The target was adenosylcobinamide kinase/adenosylcobinamide-phosphate guanylyltransferase from Eubacterium ruminantium, modelled with this sequence: MELYIGGHAAGKWQLVSKKYEDQISEGKCRVINKFHIEVREKLCKLCEEKGGTAELNKVMSVDEIVDIIWNDIFGKCDISGEDGLLIISDDVGCGLVPMDPFDRLWRDVNGKILIRIASKAKNVYRIICGIEQKIK

The starting design was a minibinder of 84 residues: SRKREIMREFLRAARREIKNFSEEDARELERRIEKLEKALDEGAPEEKIRKMFLRFAILIFNYMPDDDEVEDELYRLFREFQRQ

The binder met the target with two helices and the loop between them. Its helix 3 lay against the target helix carrying W13, E21, I24 and S25, and its loop reached target H8, K34 and H36. Its helix 4 ran past the target strand bearing R30 and V31, and faced the target's acidic E38 and E41.

Each trial placed one or two mutations in the template, meaning the best design up to that point, and was judged against it. All structures and binding effects described here came from computation, and none was measured.

Trial 1 made the binder mutation K51->N. All told, the variant was predicted to bind the target more weakly. In helix 3, K51 had rested against target S25, whereas the shorter asparagine only grazed target S25 and E26. Lysine offered both reach and a positive charge near an acidic residue, and losing either could have mattered. The starting design remained the template.

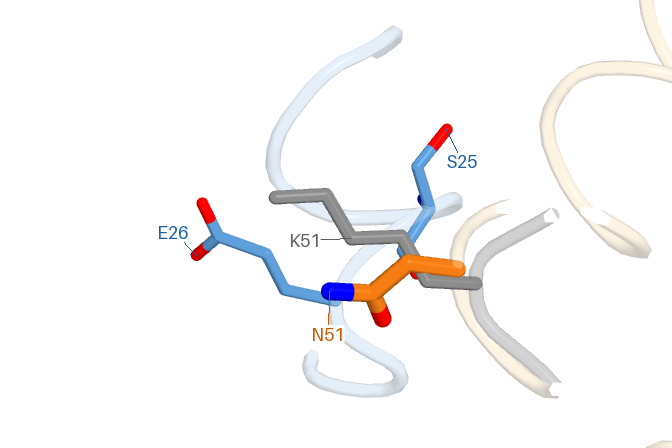
Binder mutation K51->N beside target S25 and E26, with the old side chain in gray, the new one in orange and target residues in blue. Here and below, any dashes link polar atoms that lie close in one sampled model; only those that persist from model to model count as bonds in the text.

Trial 2 combined R55->A and E71->P. Owing to this pair, the modelled complex weakened greatly. Binder R55 had formed salt bridges with target E21 and D22 and leaned on S25, while binder E71 had sat near the like charge of target E41. The variant could not be placed reliably on the target, so its contacts were unknown. Alanine could not have kept the salt bridges, and proline may have distorted helix 4, but the two effects could not be separated. Neither mutation was kept.

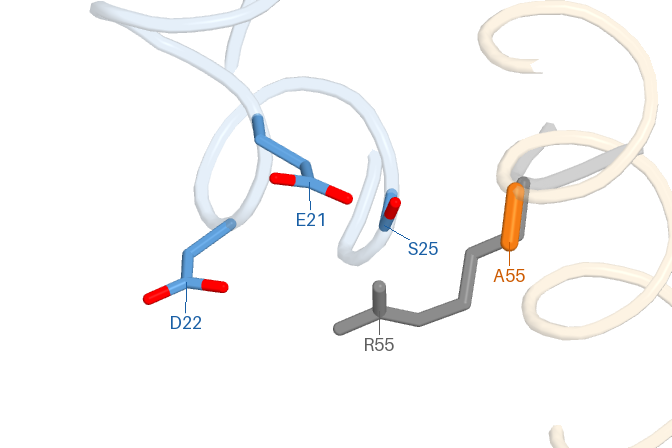
Binder mutation R55->A with target E21, D22 and S25.

Trial 3 introduced S22->P in a binder loop, and the predicted verdict was roughly neutral for binding. Neither serine nor proline made lasting contact with the target. The loop apparently tolerated the stiffer residue without affecting the interface, and the template kept S22.

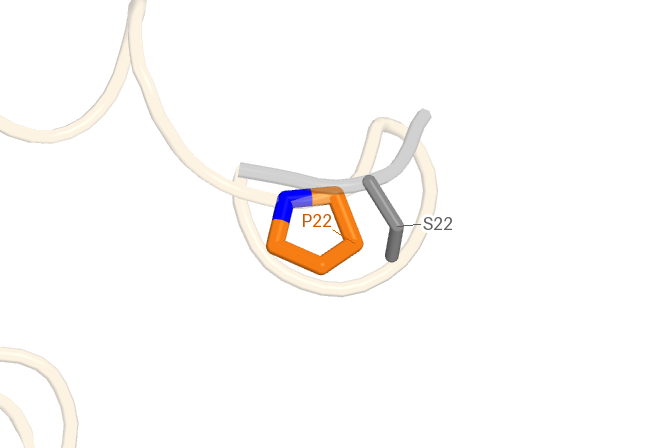
Binder mutation S22->P, with no target residue near enough to be drawn.

In trial 4 the binder carried R83->N, and its predicted affinity for the target rose. Near the end of helix 4, R83 had formed a salt bridge with target E38 but had also stood close to the positive target R30. The neutral asparagine merely brushed R30. Elsewhere, binder Y75 gained hydrogen bonds to target E38 and the K34 backbone and settled against E38, while binder R79 lost its salt bridge with target E41. Relief of repulsion, together with the new Y75 contacts, plausibly outweighed the lost salt bridges. This variant became the template.

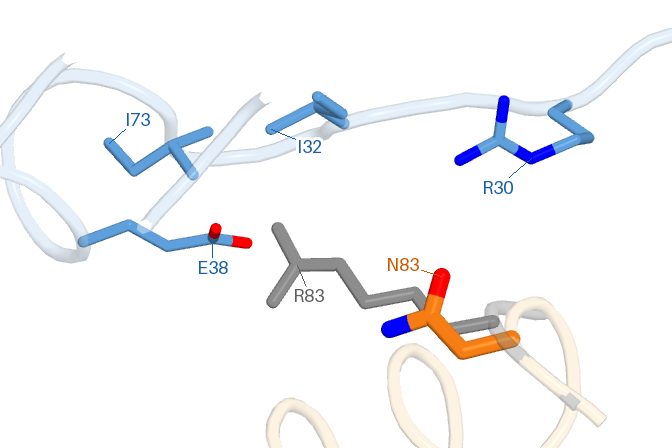
Binder mutation R83->N with target R30, I32, E38 and I73.

Trial 5 tested Q82->G. All told, this variant was expected to bind far more weakly. Binder Q82 had lain against target R30 and hydrogen-bonded to the backbone of target V31. With glycine there, no dependable bound arrangement emerged. The glutamine probably fastened the end of helix 4 to the target strand, although glycine's flexibility could also have loosened the helix itself. Q82 stayed.

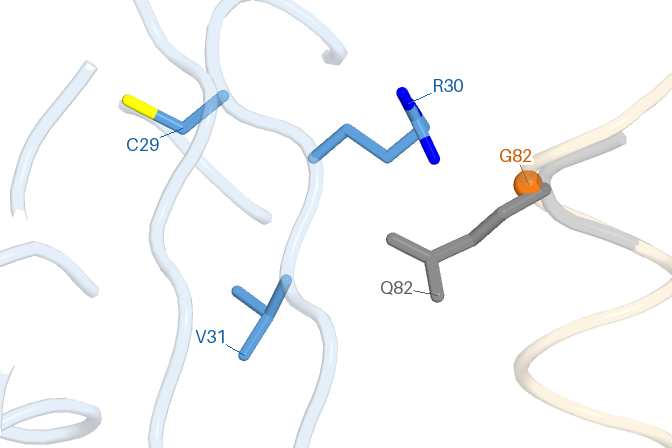
Binder mutation Q82->G with target C29, R30 and V31.

Owing to E71->W, the mutation in trial 6, the computed complex weakened. Neither the template's glutamate nor the tryptophan held a steady contact with the target. The losses appeared in the neighbouring loop, where the backbone of binder D66 gave up its hydrogen bond to target H8 and binder D68 came away from target I37. The bulky ring may have displaced that loop, but direct contacts did not explain the result. The mutation was dropped.

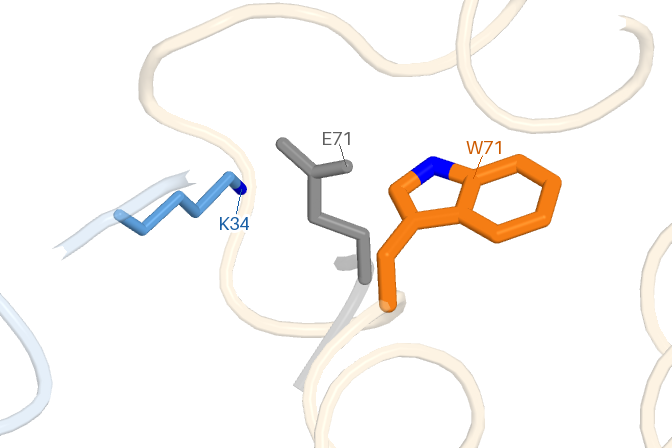
Binder mutation E71->W with target K34.

Trial 7 made L54->I, which was predicted to destabilize binding. In helix 3, leucine had touched target S25, and isoleucine touched both I24 and S25. Binder R50 also gained a hydrogen bond to the S25 backbone. However, binder K51 parted from target S25, and binder F78 from target V31. Isoleucine's branch close to the backbone may have shifted how the helices sat, so that a local gain cost packing elsewhere. The template was unchanged.

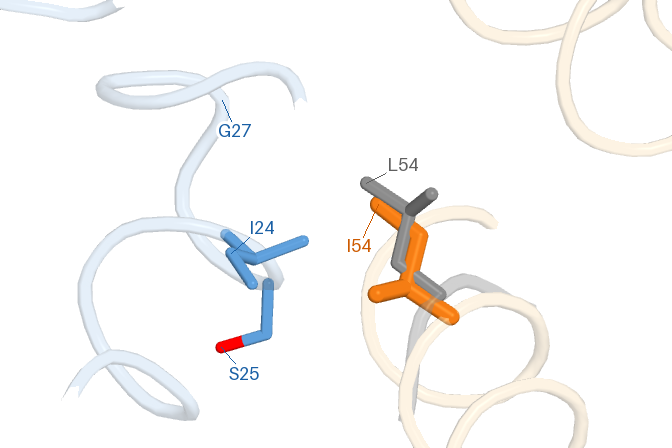
Binder mutation L54->I with target I24, S25 and G27.

When the binder carried D66->E in trial 8, its computed affinity held about steady. Loop residue D66 had contacted target H8, bonding to it through its own backbone, and had hydrogen-bonded to the backbone of target A9. Glutamate kept the A9 bond and rested on A9 in place of H8. This looked like an even exchange, and D66 was retained.

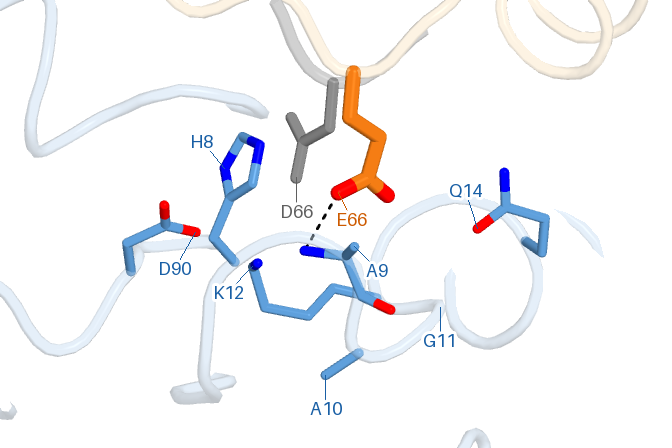
Binder mutation D66->E with nearby target residues, including H8, A9, K12 and D90.

Trial 9 paired L54->R with Y75->W. All told, the double variant was predicted to bind more strongly. Where binder L54 had reached only target S25, arginine stretched across I24, S25 and G27 and hydrogen-bonded to the S25 backbone. In helix 4, tryptophan gave up tyrosine's hydrogen bonds and its contact with target E38, stayed against N33 and K34, and extended to the hydrophobic target residues W13 and V31.

Elsewhere, binder N62 gained a hydrogen bond to target S17, and binder D67 met target H8. Binder K51 left target S25, and binder R55 lost its salt bridges with target E21 and D22, which suggested that these were dispensable here. Broader packing was a plausible source of the gain, but this trial alone could not credit either mutation. Both entered the template.

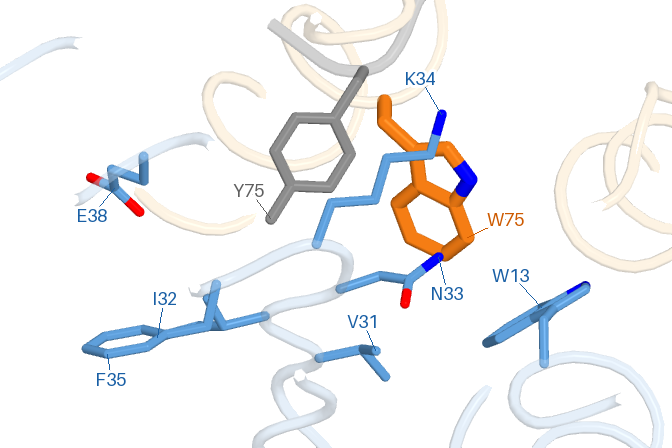
Binder mutation Y75->W with surrounding target residues, including W13, V31, N33, K34 and E38.

With K51->R in trial 10, the modelled complex stayed about as stable as before. In this template, binder K51 lay against target E26 and formed a salt bridge with it. Arginine only skimmed target S25, and binder R79 stopped packing against target E38. Since these losses cost so little, the E26 salt bridge seemed to be a minor contributor. The template kept lysine.

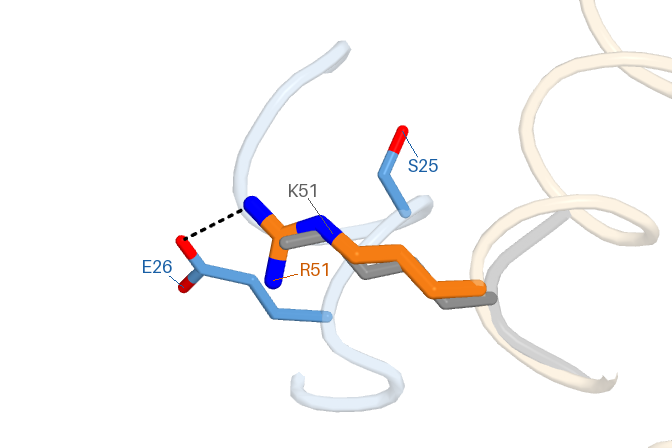
Binder mutation K51->R with target S25 and E26.

Trial 11 made the reversion R54->L, and the computed verdict was destabilizing for binding. Leucine kept target S25 but lost I24, G27 and the backbone hydrogen bond. Binder R50 gained a bond to the backbone of target E26, while binder E47 moved near that residue's like charge. Because W75 remained in place, this trial isolated position 54 and showed that arginine contributed in its own right. Its length and hydrogen-bonding tip probably suited the exposed backbone at the end of the target helix. R54 stayed.

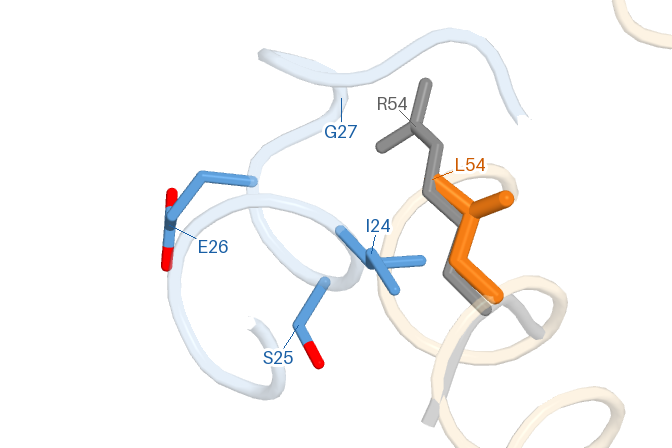
Binder mutation R54->L with target I24, S25, E26 and G27.

Once the binder carried D72->L in trial 12, its expected affinity rose. The aspartate in helix 4 had scarcely reached target K34, whereas leucine nestled against both K34 and I37. Binder D66 gained packing with target H8 and a salt bridge with K34, and the backbone of binder I58 gained a hydrogen bond to target W13. Binder E71 no longer sat near target E41, though binder R79 lost its packing with E38. Target I37 and the hydrocarbon stem of K34 probably offered a better surface for a nonpolar side chain than for a short acid, despite lysine's positive tip. L72 joined the template.

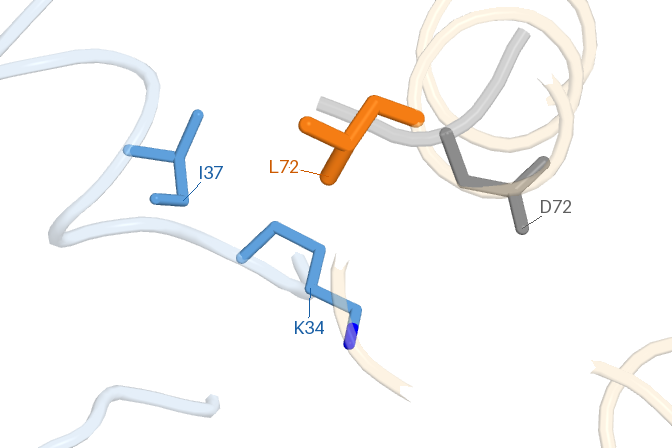
Binder mutation D72->L with target K34 and I37.

Trial 13 combined I58->Y and W75->V. All told, the variant was modelled as binding far more weakly. Binder I58 had fitted against target W13, E21 and I24. Tyrosine kept W13 and E21, adding S17 and a hydrogen bond to E21, but lost I24 and the backbone bond to W13. Binder R54 also lost target I24. At position 75, valine retained only target K34, abandoning W13, V31 and N33. Poorer hydrophobic packing on both helices was the likely cause, though the blame could not be divided. Both mutations were discarded.

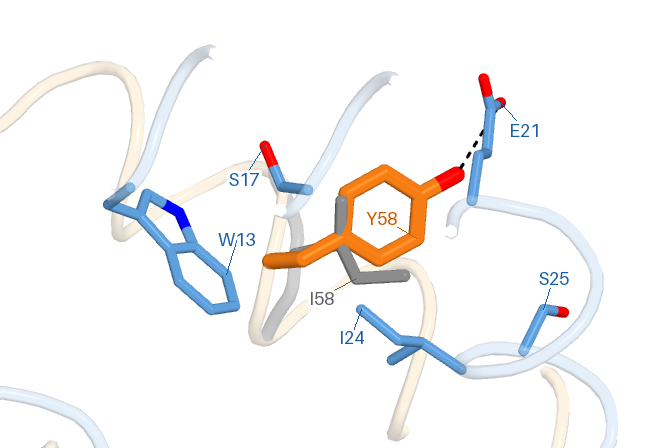
Binder mutation I58->Y with target W13, S17, E21, I24 and S25.

After D68->T in trial 14, the predicted complex held together much as before. Binder D68 had touched the target in the starting design, but it had no persistent contact in this template, and neither did threonine. A new hydrogen bond from binder N83 to target R30 brought no clear benefit, and D68 remained.

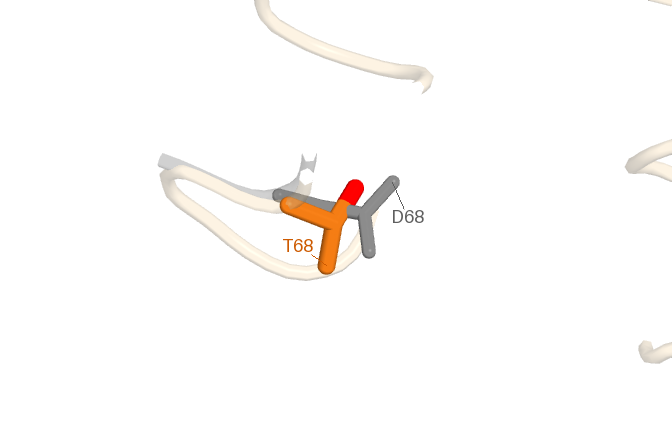
Binder mutation D68->T, with no target residue close enough to be shown.

Trial 15 returned to K51->R, now alongside L72, and the prediction was again about neutral for binding. Lysine had only grazed target S25, while arginine rested against it. Read with the earlier asparagine and arginine variants, this suggested that a long, positive side chain mattered more here than any particular contact. The template was left as it was.

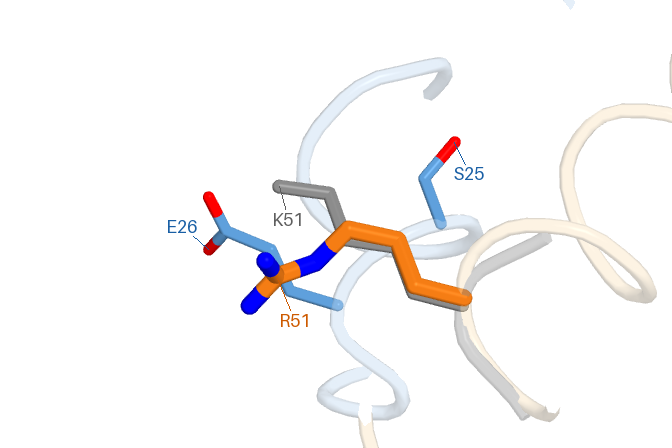
Binder mutation K51->R beside target S25 and E26.

When the binder carried D66->E in trial 16, its modelled affinity was little changed. Here binder D66 had a hydrogen bond to target H8 and a salt bridge with target K34. Glutamate still touched H8 but traded those bonds for a hydrogen bond to the target A9 backbone and a salt bridge with target K12, while approaching the like charge of target D90. Gains and losses apparently cancelled, and the mutation was not adopted.

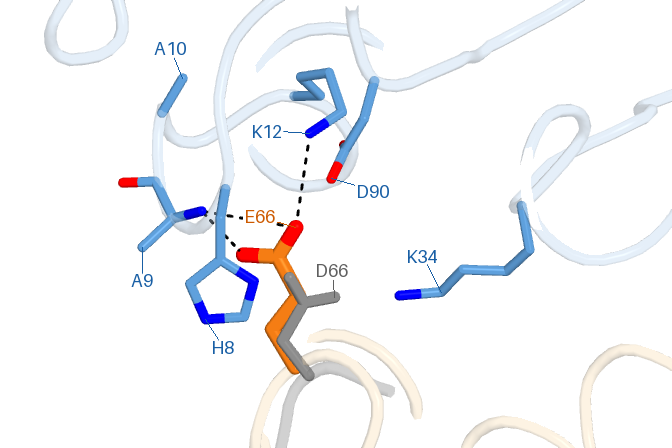
Binder mutation D66->E with target H8, A9, A10, K12, K34 and D90.

The best design overall was the template established in trial 12, carrying L54->R, D72->L, Y75->W and R83->N. It was predicted to bind far better than the starting design, and its interface was modelled with confidence.

Its sequence was: SRKREIMREFLRAARREIKNFSEEDARELERRIEKLEKALDEGAPEEKIRKMFRRFAILIFNYMPDDDEVELELWRLFREFQNQ

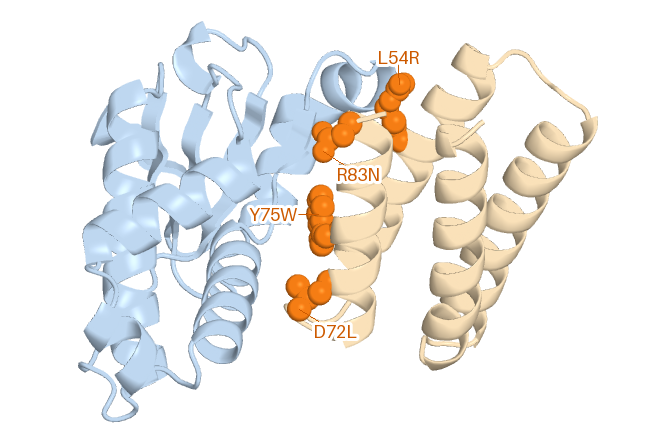
The whole final complex, with the target in pale blue, the binder in pale orange and the side chains that differ from the start as orange spheres.

Taken together, the predictions favored a binder that covered the target's hydrophobic surface and fastened its edges with hydrogen bonds to the target backbone. On helix 3, that meant nonpolar I58 and F61 against target W13, with a long arginine at 54 spanning target I24, S25 and G27. On helix 4, it meant leucine at 72 against target K34 and I37, glutamine at 82 bonded to the target V31 backbone, and neutral asparagine at 83 near target R30. A large aromatic at binder position 75 reached target W13 and V31, although tryptophan's own contribution was never isolated. Around these, the binder's acidic D66, D67 and E71 paired with target K34, and its R76 and R79 with target E41 and E38 respectively.

The predictions accepted either acid at binder position 66, and either lysine or arginine at 51. They disfavored asparagine at 51, leucine or isoleucine at 54, tryptophan at 71 and arginine at 83. The changes they penalized most were glycine at 82 and two pairs tested only together, R55->A with E71->P and I58->Y with W75->V.